Scientist: The target is a GntR-family regulatory protein from Kocuria. Its site is largely helical, with a few loop residues.

Target sequence: MTIESKAPLPDMTVLAPVRDAVDAEHEGRGAVARGAEVLRRGVVTGLLRPGARLPEERLAAVLGISRNSLRAAFDEIEQEHLVERERHRGIRVCLPDEATVHQLYRARLALEGAALRWPEAGTRHRAVEQMSAAVETGRWARNAGQVAAMAEANDAFHRAVVSLSGSLRQLELMKRVQSELRLLFHTLDDTPAFHQPWVERNAALVDLVAQERDAEATDRIGAYLRDSRGMILELWGRSSCSRPLPASGRPSGSCS

Starting minibinder: SKLYQQLALLVYVVGVNSGNPEIAEDYVKHLAKMHGVDEKKLRKAHEKLMKKYKKMKKEYGLD

Here is the predicted structure of the unmutated complex.
Amino acid sequence: MTIESKAPLPDMTVLAPVRDAVDAEHEGRGAVARGAEVLRRGVVTGLLRPGARLPEERLAAVLGISRNSLRAAFDEIEQEHLVERERHRGIRVCLPDEATVHQLYRARLALEGAALRWPEAGTRHRAVEQMSAAVETGRWARNAGQVAAMAEANDAFHRAVVSLSGSLRQLELMKRVQSELRLLFHTLDDTPAFHQPWVERNAALVDLVAQERDAEATDRIGAYLRDSRGMILELWGRSSCSRPLPASGRPSGSCS
Amino acid sequence: SKLYQQLALLVYVVGVNSGNPEIAEDYVKHLAKMHGVDEKKLRKAHEKLMKKYKKMKKEYGLD
């Protein structure tokens, strides 16, 4: 079974409400920045599916920006590994591969582990509040069987963990790692079962952080990430018979 | 406000991806409770996004 060559053309009009929301949030920002944010959200939310071709003319029309602005927006999100340029100038949502899994989990360990081990003074109370709120939303989403809501709650939880660092730059890096990870899950036809094991493990981590058991929390996140990576690699292995041949002449690792 | 738009977009994504309006309505209720915001205002914000999507789809989606 292959998942890489069958991606349909997306419904570009699905982005119109995303555009309106971004325009309201980014009033005064230029067309390139707003366009990039719309595309980023479309990819991360799964409204634009992995491997889907993004027709430039239709996309520019829906976003309400010039083709030149769209190309600049594309360049920005291409550097974030969310889209890639095809040989004949087509734009496609990336199809991440197994090597990407290893790279993303190494990045998560570095960011989350350091934040738990060396929290910045004064960050703990707010981080624990945010982690706890994310756990409660995750429990609701699990009980409702809502994959997208479970994924968002889990992302919010782990961003709150990184916020212990007191570093907006590290939080920005975490958000980019999470964007690629969401794209990976969309590639695997994400289900509630992928997220259910982590809800209560997240709750247990909150308790350790609130009790200032930072060394134990750090050990716990290490095991957590190894287990999470192992689950993804197992799922990838079950679908690997459809693993594409390396894209012709793509040693640079775009989307891979 | 900014918060209402952010929450409405979350509801929009869940509703579109699930294809089930009842799930979107349940999420409206949950998010309004969790964030201490007016449920009716959040529902209205989400309905506006759905209306925009349907209008644009009719004009550009050839459906």

How do the two meet?

Colleague: All structures and binding effects here are computed predictions, not experimental measurements. Binder helix 1 lies against target Val18, Thr45 and Leu47, helix 2 covers the area around target Trp140, and helix 3 follows target Asp11 to Asp20.

Scientist: With that binder as the baseline, what does the mutation p.Val13Ile do?

Colleague: The predicted effect is positive, and it becomes the baseline. Either side chain rests on target Thr45, but isoleucine's extra carbon may fill the space toward Leu47 better.

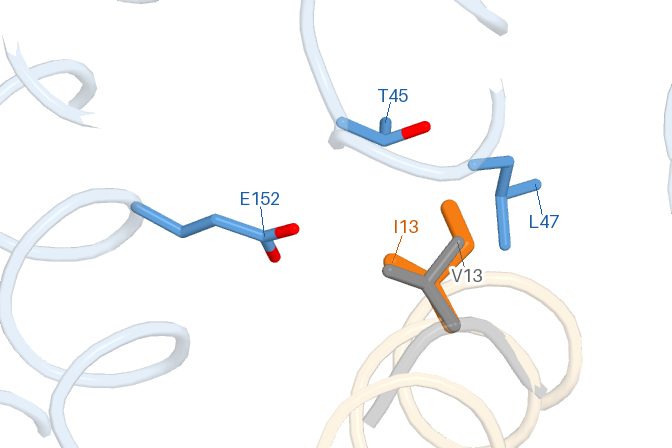
Binder p.Val13Ile, with the old side chain gray, the new one orange, and target Thr45, Leu47 and Glu152 blue. The close-ups each come from a single predicted structure, whose polar contacts are dashed; only those that persist from model to model count as bonds in the text.

Scientist: And p.Asn17Gln/p.Lys57Arg/p.Tyr60Asn?

Colleague: This variant scores above the baseline, and all three mutations carry forward. Binder Gln17 gives up asparagine's hydrogen bond to the target Thr45 backbone in this model. Arg57 preserves the salt bridge to target Asp11, while Asn60 keeps target Thr13 but leaves Ala61. These contacts don't explain the gain, and no single mutation can be credited.

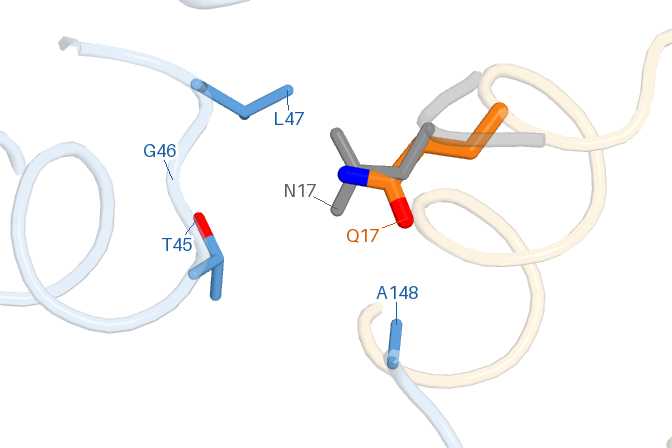
Binder p.Asn17Gln beside target Thr45, Gly46, Leu47 and Ala148.

Scientist: What about p.Gln5Asn?

Colleague: It scores level with the baseline, so Gln5 stays. Glutamine lies against target Ala24 and Glu25, which the shorter amide only grazes, suggesting those contacts contribute little.

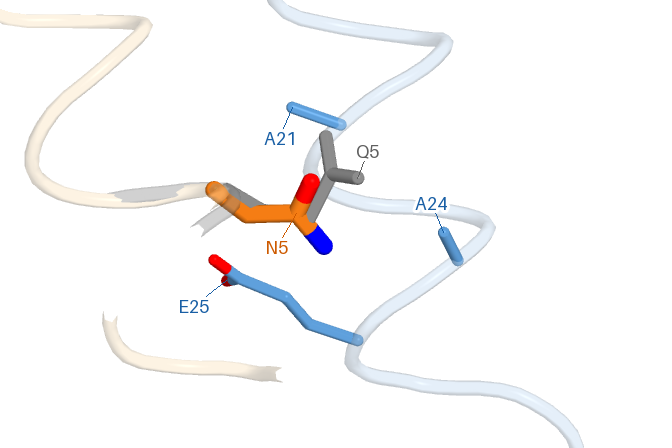
Binder p.Gln5Asn near target Ala21, Ala24 and Glu25.

Scientist: How does p.Val14Asp fare?

Colleague: The predicted effect is neutral, and the binder keeps valine, which touches target Gln146 and Ala149. Aspartate makes hydrogen bonds to Gln146 and the Ala149 backbone, but the cost of stripping water from its charge may cancel them.

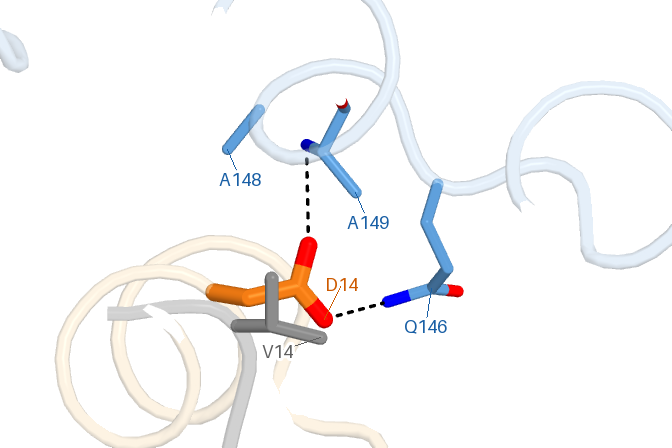
Binder p.Val14Asp with target Gln146, Ala148 and Ala149.

Scientist: What happens with p.Ile13Trp?

Colleague: It is computed to be unfavorable. Tryptophan retains target Thr45 and Leu47 and reaches Val18, but binder Lys2, Gln5 and Leu9 lose contact with target Glu25, Ala24 and Arg41, respectively. The bulky ring may disturb how helix 1 sits.

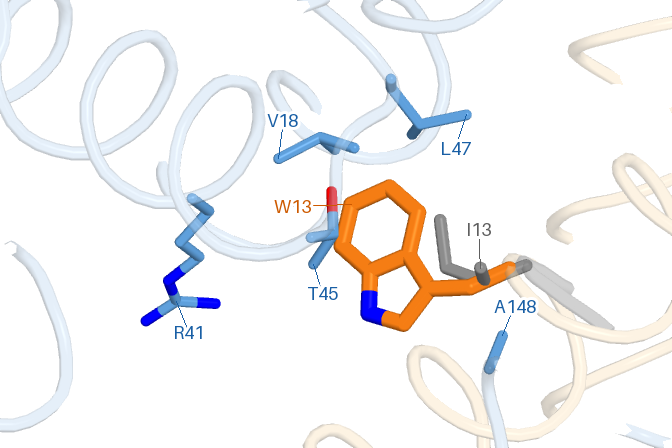
Binder p.Ile13Trp among target Val18, Arg41, Thr45 and Leu47.

Scientist: And p.Asp26Ile/p.Lys52Phe/p.Asn60Glu?

Colleague: That scores far below the baseline. The binder cannot be placed reliably, so its new contacts are unknown. Previously, Asp26 hydrogen-bonds to target Trp140, Lys52 forms a salt bridge with target Asp20, and Asn60 touches target Thr13. Removing the two polar pairings could hurt, but the effects can't be separated.

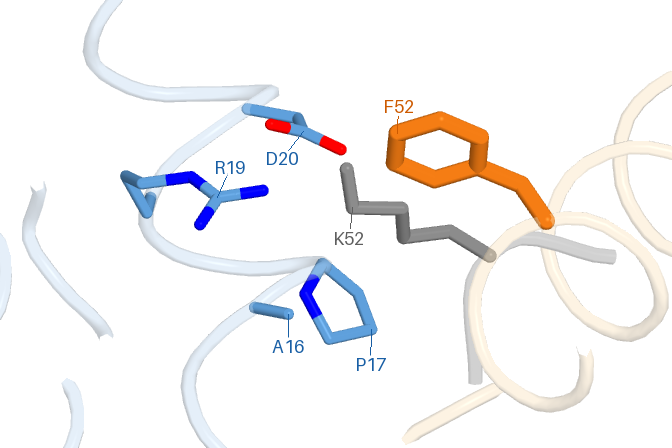
Binder p.Lys52Phe with target Ala16, Pro17, Arg19 and Asp20.

Scientist: What does p.Tyr53Ser do?

Colleague: Its predicted effect is negative. Tyrosine covers target Thr13 and Val14, whereas serine meets Pro17 instead and is probably too small to replace the ring's surface.

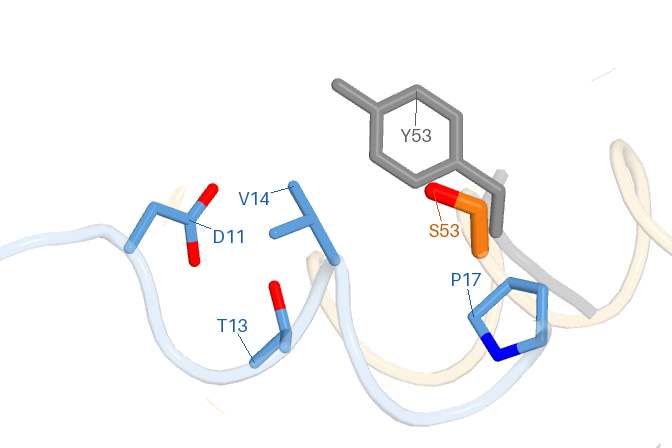
Binder p.Tyr53Ser near target Asp11, Thr13, Val14 and Pro17.

Scientist: How about p.Leu3Ser/p.Ile13Lys/p.Gln17Val?

Colleague: The combination is computed to be strongly unfavorable. Binder position 3 has no lasting target contact either way. Lys13 keeps target Thr45 but loses Leu47, while Val17 settles against target Leu47 and Ala148. A charge in isoleucine's nonpolar niche is a plausible cause, though it isn't tested alone.

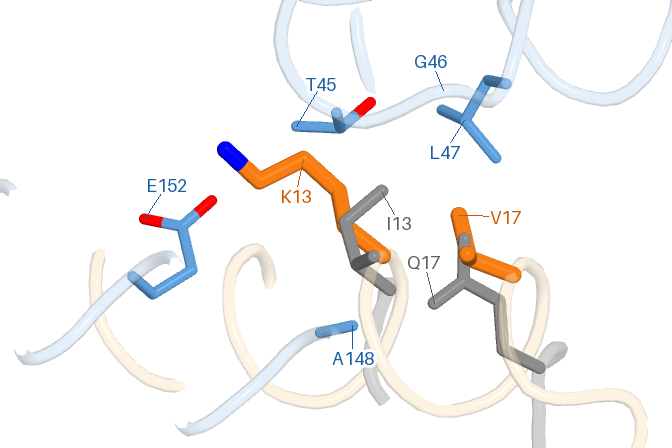
Binder p.Ile13Lys/p.Gln17Val beside target Thr45, Leu47, Ala148 and Glu152.

Scientist: And p.Gln5Arg/p.Ile13Val/p.Tyr53Ile?

Colleague: It scores far below the baseline. Binder Arg5 trades target Glu25 for Ala21, Val13 loses target Leu47, and Ile53 moves from target Thr13 and Val14 to Pro17. That last shift resembles the serine variant, though any of the three may contribute.

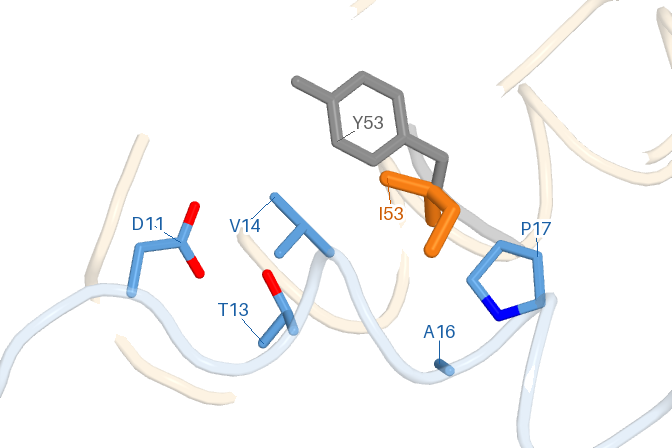
Binder p.Tyr53Ile with target Thr13, Val14, Ala16 and Pro17.

Scientist: What comes of p.Leu9Ile?

Colleague: It is computed to be favorable and joins the baseline. The side chain keeps target Arg41 and exchanges Val18 for Ala21. Meanwhile, binder Tyr12 picks up target Val18, and binder Leu49 gains target Ala21. Branching nearer the backbone seems to let these neighbors fit more closely.

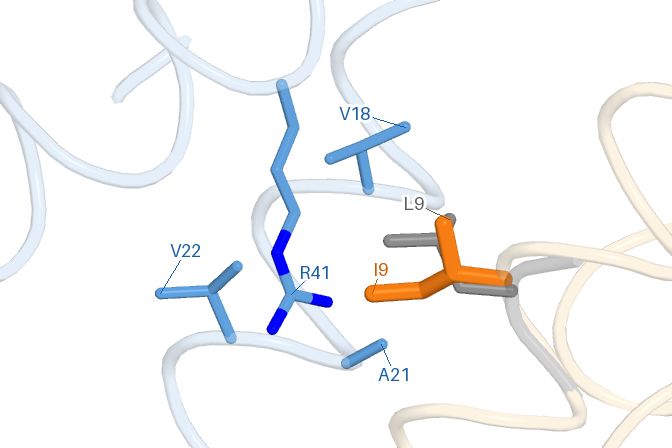
Binder p.Leu9Ile among target Val18, Ala21, Val22 and Arg41.

Scientist: How does p.Ile13Val/p.Arg57Lys/p.Leu62Val compare?

Colleague: It scores about the same, so the baseline stands. Binder Val13 still touches target Thr45 and Leu47, and Lys57 maintains the salt bridge to target Asp11. Binder loop position 62 loses only glancing contacts. Isoleucine's earlier advantage over valine may therefore depend on the surrounding sequence.

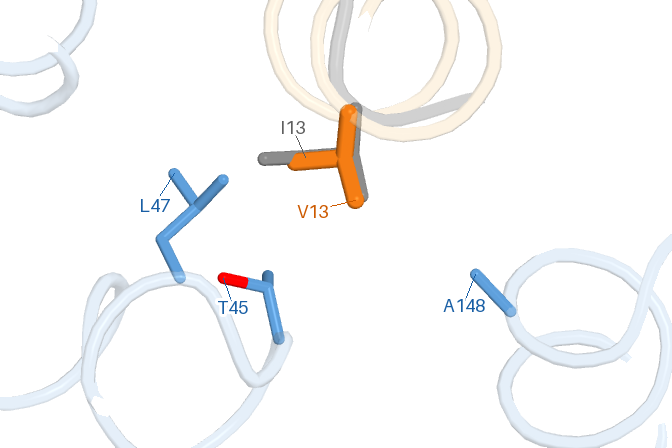
Binder p.Ile13Val near target Thr45, Leu47 and Ala148.

Scientist: What about p.Gln5Met?

Colleague: The prediction is essentially unchanged, and glutamine remains. Methionine keeps target Ala21 and swaps Ala24 for Glu25, again suggesting a tolerant position.

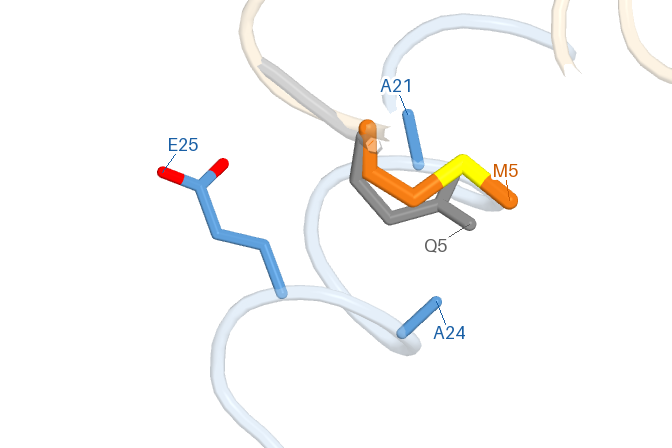
Binder p.Gln5Met beside target Ala21, Ala24 and Glu25.

Scientist: And p.Ile9Ala?

Colleague: The predicted effect is strongly negative. Alanine scarcely reaches target Ala21 and Arg41, binder Ile13 loses target Leu47, and binder Leu49 loses target Ala21. A lone methyl group likely leaves a gap that loosens nearby packing.

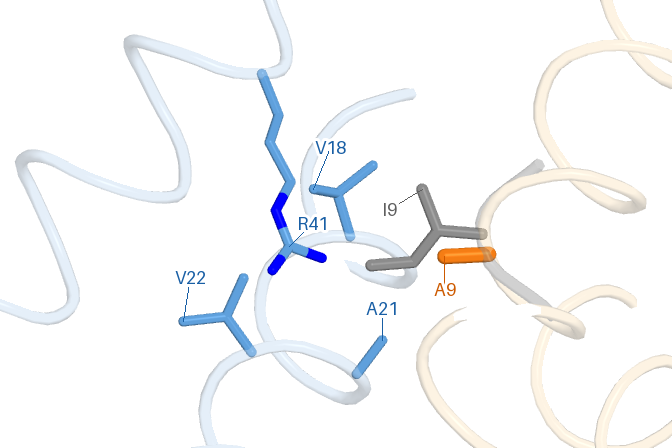
Binder p.Ile9Ala with target Val18, Ala21, Val22 and Arg41.

Scientist: What does p.Met34Phe do?

Colleague: This variant scores far below the baseline. Both residues lie against target Ala133 and Glu136, so the local contacts don't explain it. Elsewhere, binder Gln6 loses its hydrogen bond to target Glu25, and binder Tyr53 leaves target Val14. Perhaps a rigid ring cannot adapt as methionine does.

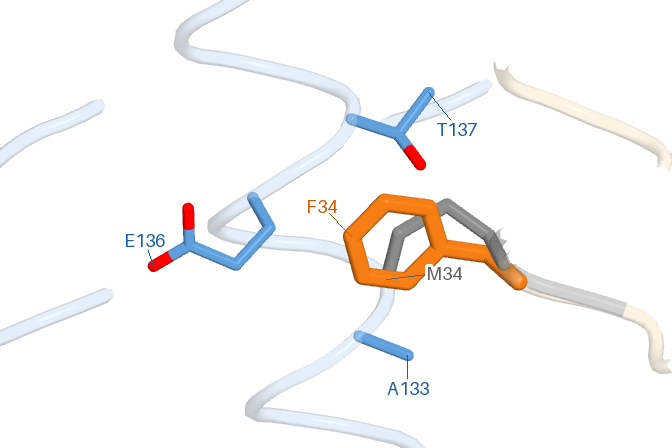
Binder p.Met34Phe near target Ala133, Glu136 and Thr137.

Scientist: How does p.Ile13Tyr fare?

Colleague: It is computed to be highly unfavorable. Tyrosine adds target Ala148 to Thr45 and Leu47, but the binder shifts position. Its Gln17 loses the hydrogen bond to the target Thr45 backbone seen in the current baseline. As with tryptophan, the ring appears too large.

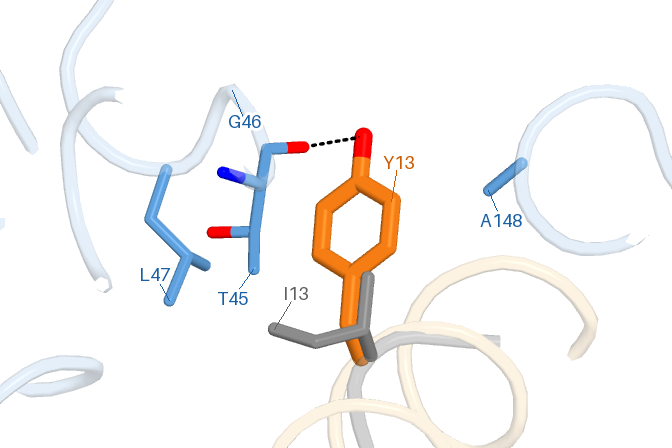
Binder p.Ile13Tyr among target Thr45, Gly46, Leu47 and Ala148.

Scientist: And p.Tyr53Thr?

Colleague: The predicted effect is large and negative. Threonine touches target Pro17 in place of Val14, while binder Ile9 loses target Arg41 and binder Tyr12 loses target Val18. Every smaller replacement here ends up on Pro17, suggesting tyrosine's reach helps seat the binder.

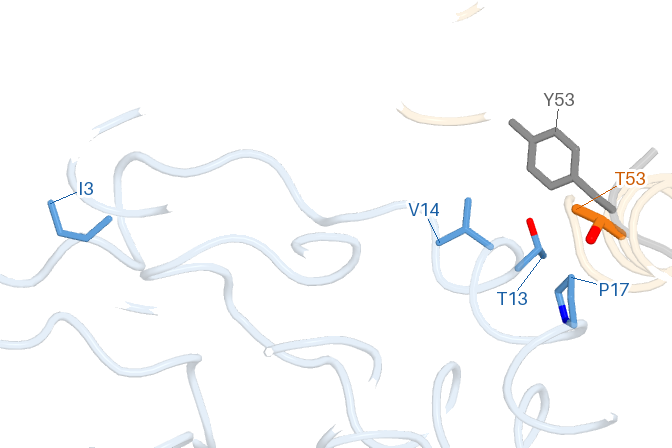
Binder p.Tyr53Thr beside target Thr13, Val14 and Pro17.

Scientist: Which variant ranks highest overall?

Colleague: The one carrying p.Leu9Ile/p.Val13Ile/p.Asn17Gln/p.Lys57Arg/p.Tyr60Asn. It scores far above the start, and its interface is predicted with confidence.

Its sequence: SKLYQQLAILVYIVGVQSGNPEIAEDYVKHLAKMHGVDEKKLRKAHEKLMKKYKKMRKENGLD

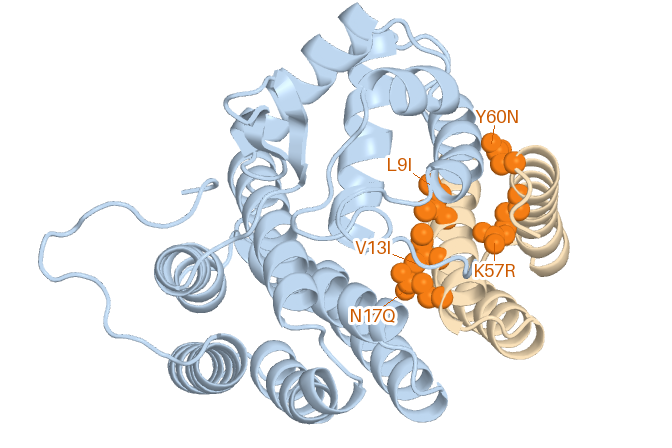
The whole final complex, with the target pale blue, the binder pale orange, and side chains that differ from the start as orange spheres.

Scientist: So what does this target want from a binder?

Colleague: The predictions favor medium-sized, branched nonpolar residues on helix 1: Ile9 against target Ala21 and Arg41, and Ile13, or in some settings valine, against target Thr45 and Leu47. They also favor flexible Met34 beside target Ala133 and Glu136, and aromatic Tyr53 reaching target Val14.

The best variant pairs binder Lys52 and Arg57 with target Asp20 and Asp11, and sets binder Asp26, Tyr27 and His30 around target Trp140, although their individual contributions are untested. Binder positions 5 and 14 tolerate the single mutations tried. The predictions argue against alanine at binder position 9, large rings and possibly charge at 13, phenylalanine at 34, and smaller side chains at 53.